The target is a VRR-NUC domain-containing protein from Bacillota.

Target sequence: MLEREVEKYFKEQVENTSSYCLKFTSPGTRGVPDRIVVSDRGVFFVELKRPKGGRLSPWQRRWRKKFRDLGHEVIVIHDKEGVDDFVNCYLA

Starting nanobody, numbered sequentially along the chain: QVQLVESGGGLVQAGGTLKLSCAASGSTSGIITMAWYRQAPGKQRELVASINFVNDIDYADSVKGRFTISKDNAENTLYLRMNSLKPEDTAVYYCKAYQHPNRRTVQYWGQGTQVTVSS

This is the structural model for those sequences.
């Protein structure tokens, strides 16, 4: 299963709730989280990786550390089951 | 509120093994990630390992291959198995949880457990 397939599924499942799944970018900066999820249950930062061999890059690890130092988690999800768990636990 | 209580620290000789536990209690639904941090005297607190609710695991480079993080969801308990311990692993080890119970993520810390590795 490709990373793009996990990303498409994530967006679809998030948007089937009353939530927005937006691409998160910071021009000129590498490794910010892939997605911001905006919901009536709060805001989430999410990294989506393929099931086989998907890992955070060194830049993504550095940014996750920076986010965590300020009290914000970056949620890493690898597959459709993880997407379903996220949606059911935090958005439904 | 979530309460985190660490145990399993102690004095061990270099090359030895310890297993730390962190029991989570209280209103524990919505825990996203649990982690072990450590702080040596005069140093900043640093991440050792983390595991999220879908079992994504991250280790500090200095402990990869020697330490193993795991969790028991039924017991709300986080573990850290530490093998091949070195004097540089000497620190207070803290349990941390990120929880999203409603509209925002909150953090909780345990009180810490001392690990001392002698040569």
């Amino acid at each position: 299963m490709l990373e793009r397939e996990v990303e498409k599924y994530f967006k679809e499942q998030v948007e089937n709730t009353s939530s927005y799944c937006l691409k998160f970018t910071s021009p000129g900066t590498r490794g910010v989280p892939d997605r911001i999820v905006v919901s009536d249950r709060g805001v989430f930062f999410v990294e989506l990786k393929r099931p086989k061999g998907g890992r955070l890059s060194p830049w993504q690890r550095r940014w996750r550390k920076k986010f965590r130092d300020l009290g914000h988690e970056v949620i890493v999800i690898h597959d459709k089951e993880g997407v379903d768990d996220f949606v059911n636990c935090y958005l439904a | 509120q979530v309460q985190l209580v660490e145990s399993g620290g102690g004095l061990v000789q270099a090359g030895g093994t310890l297993k730390l536990s962190c029991a989570a209690s209280g209103s524990t639904s919505g825990i996203i990630t649990m982690a072990w941090y450590r702080q040596a005297p005069g140093k900043q607190r640093e991440l050792v390992a983390s595991i999220n609710f879908v079992n994504d695991i991250d280790y500090a480079d200095s402990v990869k291959g020697r330490f193993t993080i795991s969790k028991d969801n039924a017991e709300n308990t986080l573990y850290l198995r530490m093998n091949s311990l070195k004097p540089e692993d000497t620190a207070v080890y803290y349990c941390k949880a990120y929880q999203h119970p409603n509209r925002r993520t909150v953090q909780y810390w345990g009180q810490g457990t001392q690990v001392t590795v002698s040569s």

All structures here are computed, and every effect on binding is inferred from those models rather than measured.

## Variant 1: position 102

Taken alone, the Asn102Val variant is predicted to bind much less tightly than the running best, which is the starting design. The binder's Asn102, in CDR3, only grazes the target's Arg41, yet with valine the complex cannot be modelled reliably. So faint a contact does not explain the result; perhaps a branched side chain disfavors the shape this loop needs.

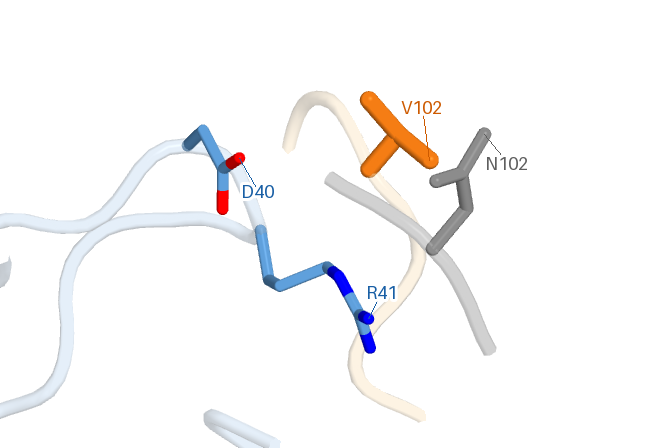
Asn102Val beside the target's Asp40 and Arg41, with the old side chain gray, the new one orange and target residues blue. In every panel, a dashed line is a polar contact in that particular model; a bond that most other predictions lack is treated as absent in the text.

## Variant 2: position 58

With Asp58Glu, predicted binding is about unchanged relative to the running best. In CDR2, the binder's Asp58 forms salt bridges with the target's helical Arg61 and Arg64. The longer glutamate pairs with Arg64 and Arg68 instead, and the binder's Lys64 no longer sits close to the like-charged target Arg61. Either acid seems to find partners in this arginine patch. Asp58 stays.

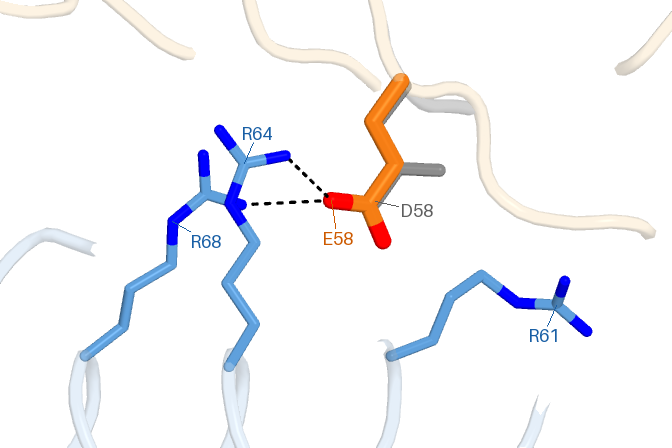
Asp58Glu with the target's Arg61, Arg64 and Arg68.

## Variant 3: position 100

When His100Ser is introduced into the running best, predicted binding declines sharply. The binder's His100, in CDR3, hydrogen-bonds to the backbone of the target's Arg41 and rests against its Phe44 and Tyr90. The serine variant has no dependable docked structure. Histidine offers both a polar group and a flat ring, and serine is probably too small to fill both roles.

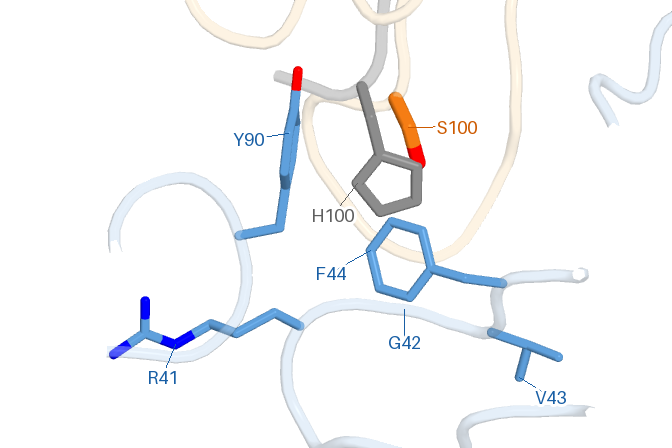
His100Ser with the target's Arg41, Phe44 and Tyr90.

## Variant 4: position 103

Benchmarked against the running best, the Arg103Trp variant ranks far lower for predicted binding. The binder's Arg103, in CDR3, donates a hydrogen bond to the backbone of the target's Asp40. With tryptophan, the model settles on no clear arrangement. A rigid, uncharged ring system may suit this polar target loop poorly.

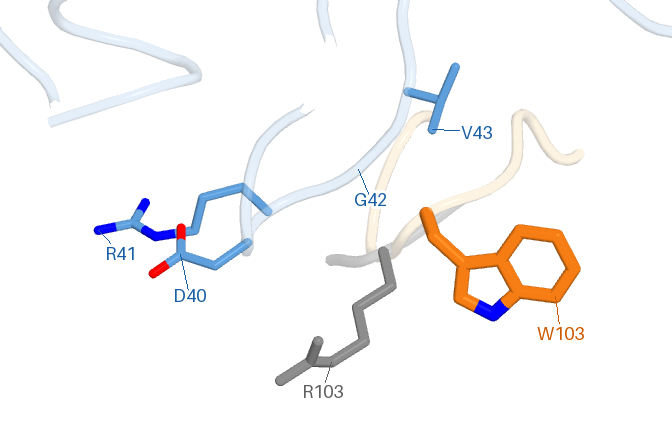
Arg103Trp beside the target's Asp40, Arg41, Gly42 and Val43.

## Variant 5: position 103

The swap is Arg103Lys, and the predicted outcome is an improvement in binding. The hydrogen bond to the target's Asp40 backbone goes, and the lysine lies along the target's Arg41. That bond is evidently dispensable. Lysine keeps the positive charge and flexibility in a slimmer form, which may fit the loop more comfortably. This variant becomes the running best.

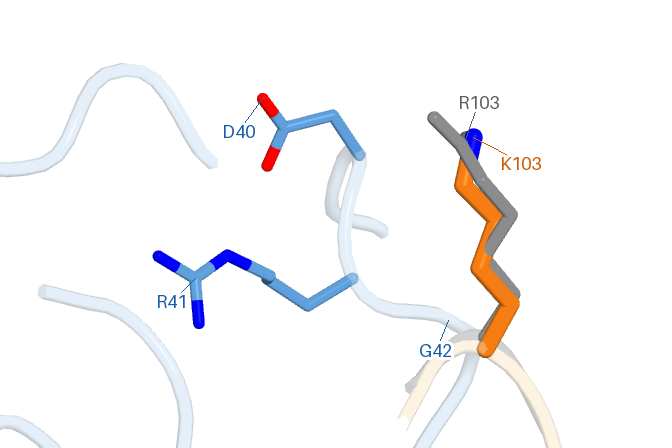
Arg103Lys beside the target's Asp40, Arg41 and Gly42.

## Variant 6: positions 31, 52, 58 and 107

Set against the running best, the variant with Ile31Leu, Asn52Tyr, Asp58Trp and Gln107Ser is expected to bind far more weakly. Beforehand, the binder's Ile31 backbone bonds to target Tyr90, Asn52 bonds to the backbone of target Val76, Asp58 pairs with target Arg64, and Gln107 touches target Gly71. No trustworthy complex emerges afterward. Replacing small polar CDR2 residues with large aromatics could cause crowding and removes a favorable charge, but no single swap can be blamed.

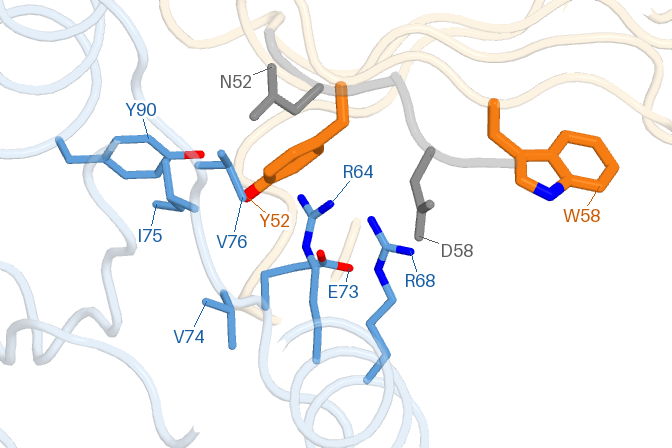
Asn52Tyr and Asp58Trp with target residues including Arg64, Arg68 and Val76.

## Variant 7: position 58

Taken alone, Asp58Glu, now on the Lys103 background, may well bind about as tightly as the running best in the prediction. The binder's aspartate pairs with target Arg64, whereas glutamate also reaches Arg68, and the binder's Val54 gains contact with target Asp85. The added contacts bring no clear benefit, so charge seems to matter more here than length. Asp58 stays.

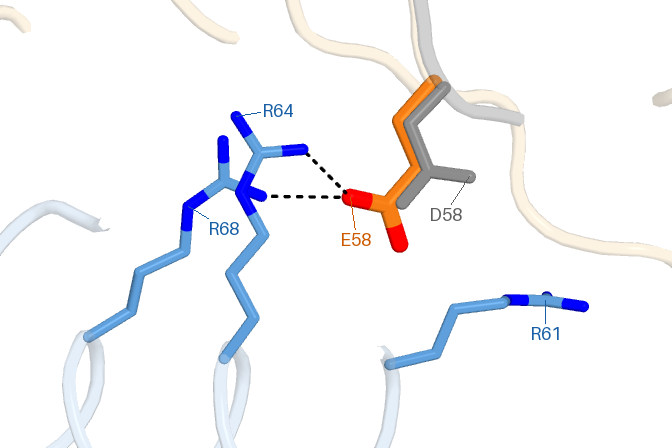
Asp58Glu on the Lys103 background, with the target's Arg61, Arg64 and Arg68.

## Variant 8: position 98

With Tyr98Arg, predicted binding deteriorates greatly relative to the running best. The binder's Tyr98, in CDR3, lies against the target's Arg68 and Glu73. The arginine variant cannot be placed with any certainty. Although arginine could in principle pair with Glu73, it gives up the aromatic face and brings positive charge toward Arg68, a likely liability.

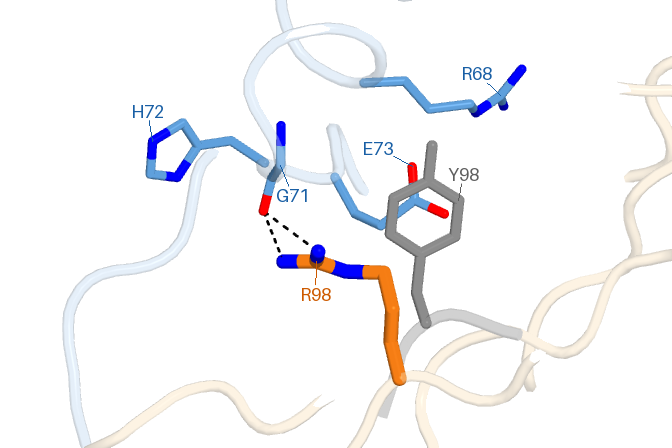
Tyr98Arg with the target's Arg68, Gly71, His72 and Glu73.

## Variant 9: positions 30, 50, 53 and 103

When Gly30Asp, Ser50Asn, Phe53His and Lys103Arg enter the running best together, predicted binding declines steeply. In the running best, the binder's Gly30 backbone bonds to target Tyr90, Ser50 bonds to target Arg68, and Lys103 leans on target Arg41. Its Phe53 nestles among the target's Ile75, Asp85, Phe86 and Tyr90. The variant yields no reliable model. A more polar ring in that largely hydrophobic site is a plausible cost, as is undoing the lysine gain, but the effects cannot be separated.

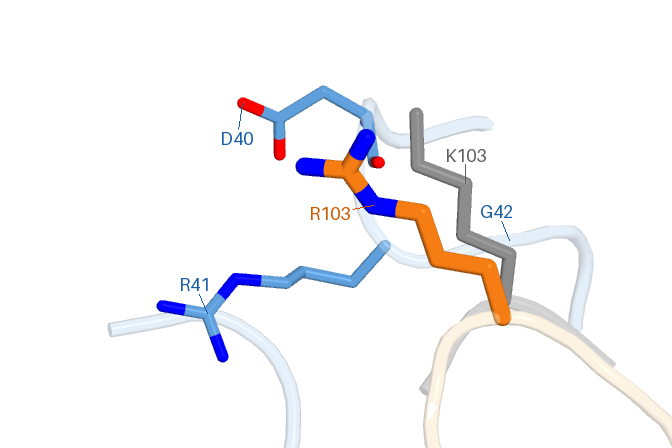
Lys103Arg near the target's Asp40, Arg41 and Gly42, with the variant laid onto the earlier design's pose.

## Variant 10: position 103

Benchmarked against the running best, the Lys103Gly variant ranks much lower for computed binding. Glycine makes a backbone-to-backbone hydrogen bond with the target's Arg41, but the lysine's side-chain contact is gone, and the binder's His100 loses its own bond to the Arg41 backbone. Position 103 may therefore help hold CDR3 in register, a role for which a long, flexible, basic side chain seems better suited than glycine or tryptophan.

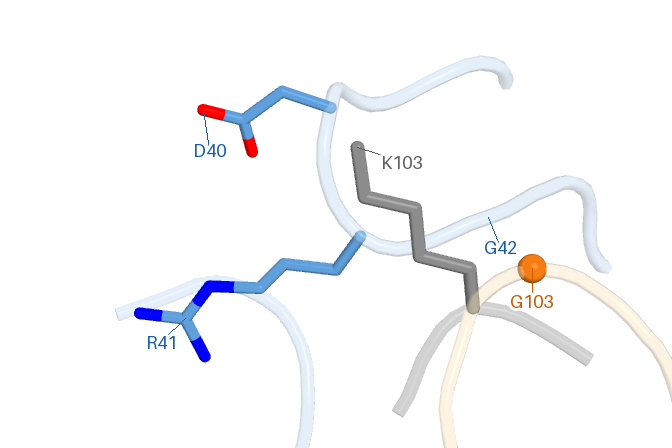
Lys103Gly beside the target's Asp40, Arg41 and Gly42.

## Variant 11: position 30

The swap is Gly30Lys, and the predicted outcome is a large improvement in binding. The binder's Gly30, in CDR1, offers only a backbone hydrogen bond to the target's Tyr90. Lysine keeps it, lies against Tyr90 and adds a hydrogen bond to the backbone of target Cys89, while the binder's Ile31 loses its backbone bond to Tyr90. These target residues sit near the C-terminal end of a helix, where exposed carbonyls tend to welcome a positive group, which may explain the gain. Lys30 joins Lys103 in the running best.

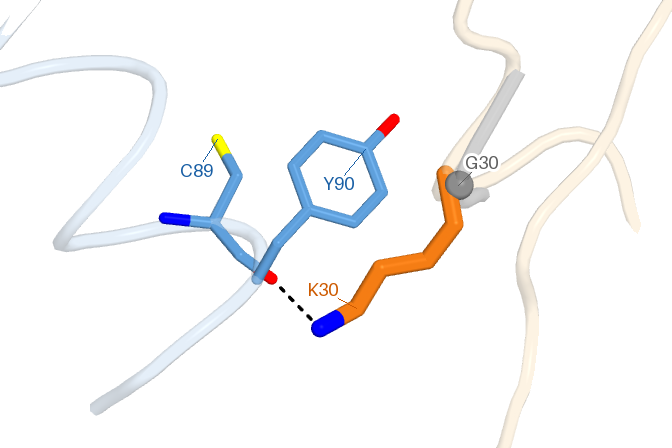
Gly30Lys with the target's Cys89 and Tyr90.

## Variant 12: positions 32, 103, 105 and 107

Compared with the running best, the variant with Ile32Val, Lys103Leu, Thr105Glu and Gln107Met is predicted to bind far more weakly. The binder's Ile32 had rested on target Ile75 and Tyr90, and Lys103 on target Arg41; Gln107 had met target Gly71, which Thr105 only brushed. The new complex is too uncertain to read. Shortening the hydrophobic residue at 32 and removing the charge at 103 are both suspects, though neither is isolated.

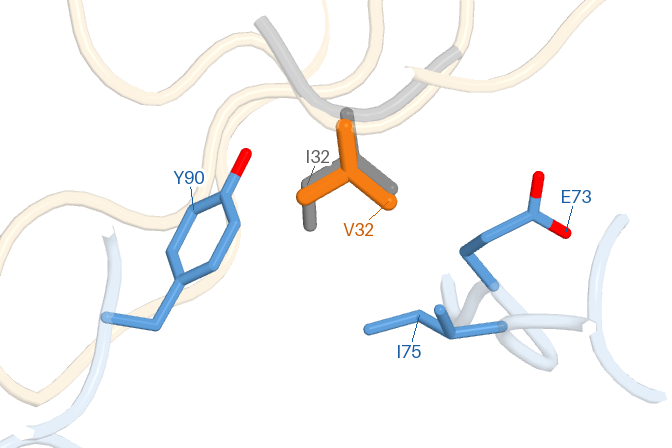
Ile32Val with the target's Glu73, Ile75 and Tyr90.

## Variant 13: position 59

Taken alone, the Tyr59Ser variant is expected to bind about as tightly as the running best. This CDR2 residue of the binder hydrogen-bonds to the target's Arg61 through its backbone, and serine does the same. The ring apparently adds little to the interface. Tyr59 stays.

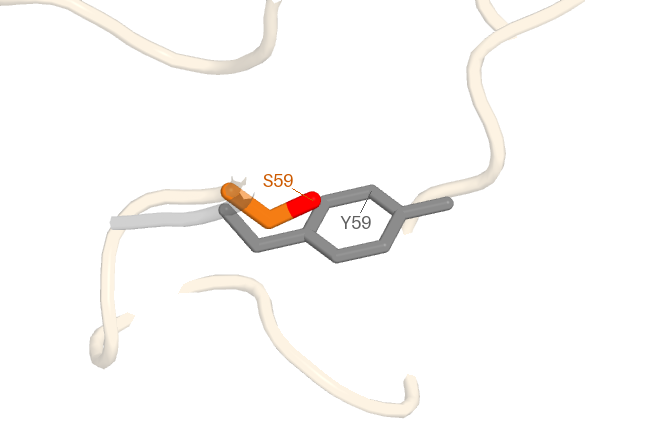
Tyr59Ser, with no target residue close enough to be drawn.

## Variant 14: positions 56, 58, 98 and 104

With Asp56Glu, Asp58Glu, Tyr98Phe and Arg104Glu, predicted binding improves relative to the running best. The binder's Glu56 keeps the salt bridge to target Arg64 and the contact with target Val76 and His78, but loses the hydrogen bond to His78. Glu58 bridges to target Arg64 and Arg68 and now rests against Arg61 instead of pairing with it. Phe98 retains the contacts with target Arg68 and Glu73 and adds Gly71.

Position 104 has no lasting target contact before or after, though a more negative binder might suit this arginine-rich surface. Asp58Glu alone was neutral on earlier backgrounds, and the gain belongs to the group. All four swaps are carried into the running best.

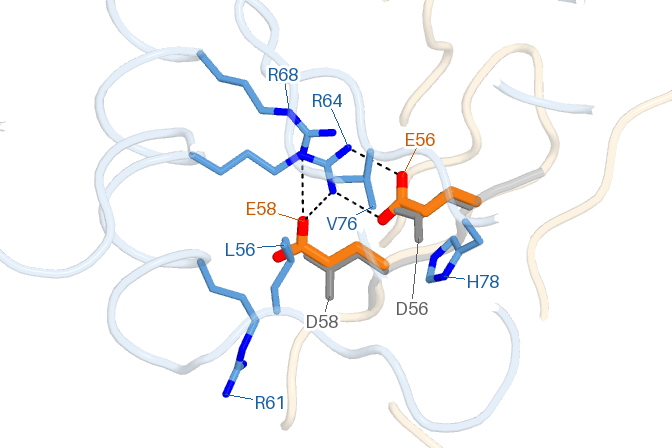
Asp56Glu and Asp58Glu with target residues including Arg61, Arg64, Arg68, Val76 and His78.

## Variant 15: positions 31, 32, 98 and 100

When Ile31Arg, Ile32Leu, Phe98Gly and His100Arg are introduced together, predicted binding falls far below the running best. The binder's Ile31 had little contact with target Tyr90, but Ile32 sat against target Ile75 and Tyr90, Phe98 covered target Arg68, Gly71 and Glu73, and His100 engaged target Arg41, Phe44 and Tyr90. No credible docking remains. Losing both CDR3 rings is a likely cause, consistent with the single swaps at 98 and 100.

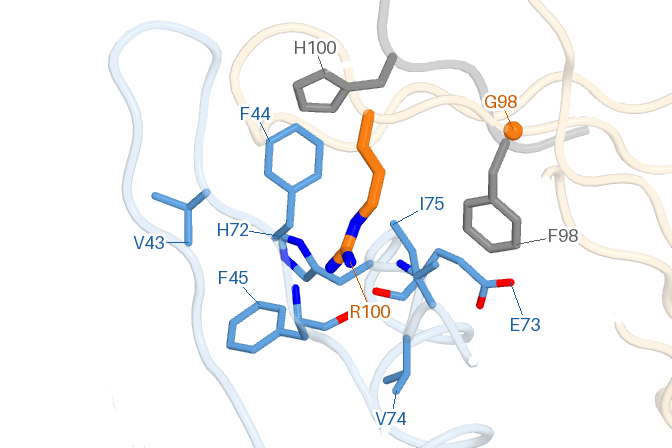
His100Arg and Phe98Gly near target residues including Phe44, Glu73 and Ile75, with the variant laid onto the earlier design's pose.

## Variant 16: positions 32, 53, 56 and 102

Benchmarked against the running best, the variant with Ile32Leu, Phe53Tyr, Glu56Leu and Asn102Phe ranks far lower for predicted binding. Its placement on the target is unresolved. The swaps reshape the binder residues that share target Ile75 and Tyr90, remove the position 56 acid that pairs with target Arg64, and replace the asparagine beside target Arg41 that valine could not stand in for. Any of these could contribute.

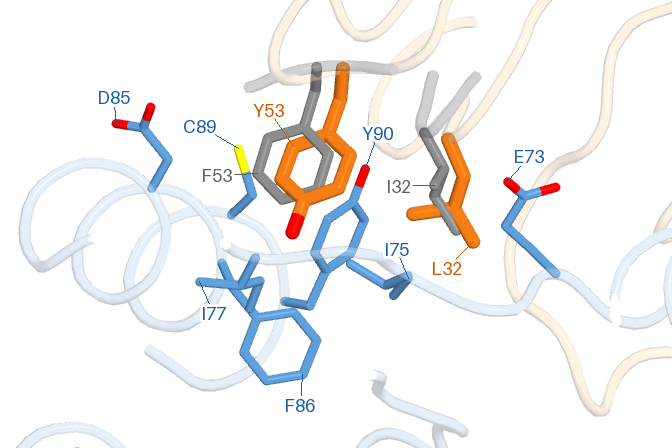
Phe53Tyr and Ile32Leu with target residues including Ile75, Asp85, Phe86 and Tyr90.

## Variant 17: positions 53, 56, 98 and 107

The swaps are Phe53Leu, Glu56Gln, Phe98Trp and Gln107His, and the predicted outcome is a large decline in binding. Again the model gives no firm complex. Leucine removes the binder's ring beside target Phe86 and Tyr90, and glutamine cannot form the salt bridge to target Arg64. Tryptophan and histidine put bulkier groups near target Gly71. Individually modest changes may add up, but their shares are unknown.

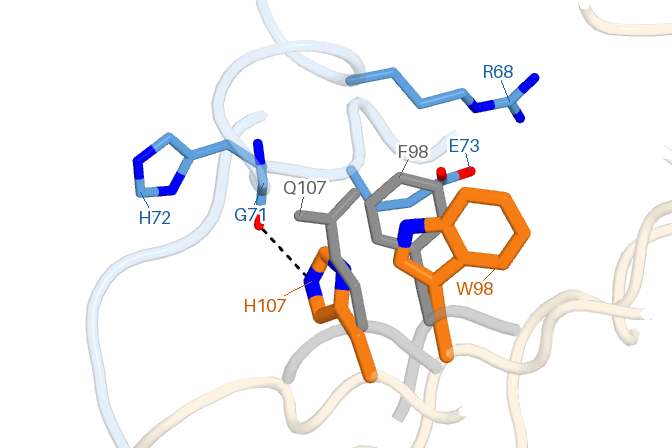
Phe98Trp and Gln107His with the target's Arg68, Gly71, His72 and Glu73.

## Variant 18: positions 30, 56, 58 and 98

Against the running best, the variant with Lys30Gly, Glu56Asp, Glu58Asp and Phe98Tyr is predicted to bind more weakly. These swaps restore starting residues. The binder's Asp56 regains its hydrogen bond to target His78, and Asp58 pairs with target Arg61 instead of Arg68. Tyr98 loses target Gly71, Phe53 loses target Ile75, and position 30 keeps only its backbone bond to target Tyr90. Given variant 11, removing Lys30 probably contributes, though it is not isolated here.

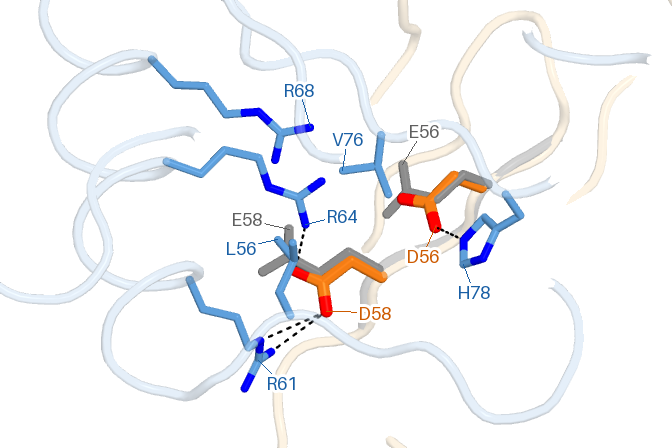
Glu56Asp and Glu58Asp with target residues including Arg61, Arg64, Arg68, Val76 and His78.

## Variant 19: positions 30, 52, 56 and 103

Taken together, Lys30Arg, Asn52Asp, Glu56Asp and Lys103Arg are predicted to weaken binding greatly compared with the running best. The binder's Arg30 keeps the lysine's contacts but comes close to the like-charged target Arg41. Asp52 loses the hydrogen bond to the target's Val76 backbone, plausibly because a carboxylate lacks asparagine's donor group. Asp56 still pairs with target Arg64 and bonds to His78, while Arg103 touches target Arg41 and bonds to the Asp40 backbone again. Repulsion, the lost donor and the reversal at 103 may all contribute.

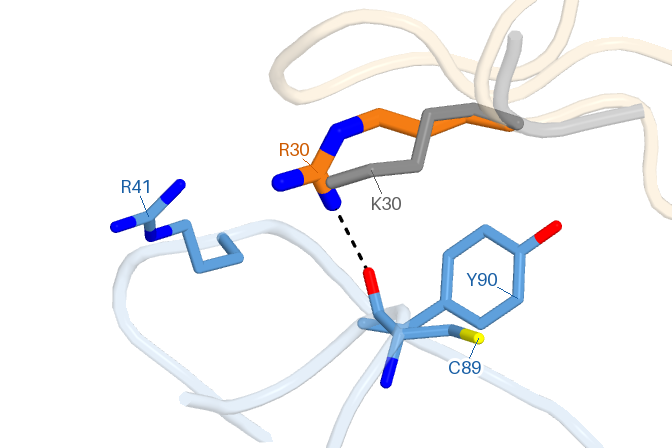
Lys30Arg with the target's Arg41, Cys89 and Tyr90.

## Final design and target preferences

The overall best is variant 14, carrying Gly30Lys, Asp56Glu, Asp58Glu, Tyr98Phe, Arg103Lys and Arg104Glu. It is predicted to bind far better than the start, with a confidently modelled interface.

Final sequence: QVQLVESGGGLVQAGGTLKLSCAASGSTSKIITMAWYRQAPGKQRELVASINFVNEIEYADSVKGRFTISKDNAENTLYLRMNSLKPEDTAVYYCKAFQHPNKETVQYWGQGTQVTVSS

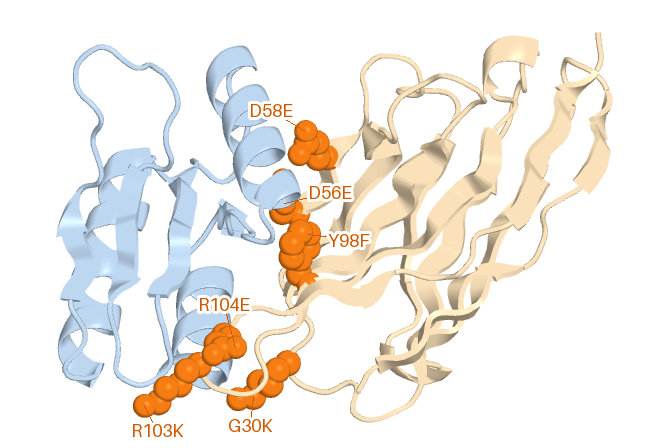
The final complex, with the target pale blue, the binder pale orange and side chains that differ from the start as orange spheres.

The predictions favor a binder that covers the target's hydrophobic patch of Phe44, Ile75, Phe86 and Tyr90 with Ile32, Phe53 and His100, although only His100 was tested alone. They favor lysine at binder position 30, reaching the helix end at target Cys89 and Tyr90, and lysine at 103, alongside target Arg41.

Facing the target's Arg61, Arg64 and Arg68, the models favor acids at binder positions 56 and 58, with either length serving at 58. A phenylalanine or tyrosine ring at 98 suits target Arg68 and Glu73. The best design also retains hydrogen bonds from the binder's Thr33, Ser50 and Asn52 to the target's Glu73, Arg68 and Val76 backbone, respectively.

The predictions argue against arginine at 98, serine at 100, valine at 102, and glycine or tryptophan at 103. Less certainly, since these changes came in groups, they discourage reshaping the binder's residues 32 and 53, removing the CDR2 acids or losing the donor at 52.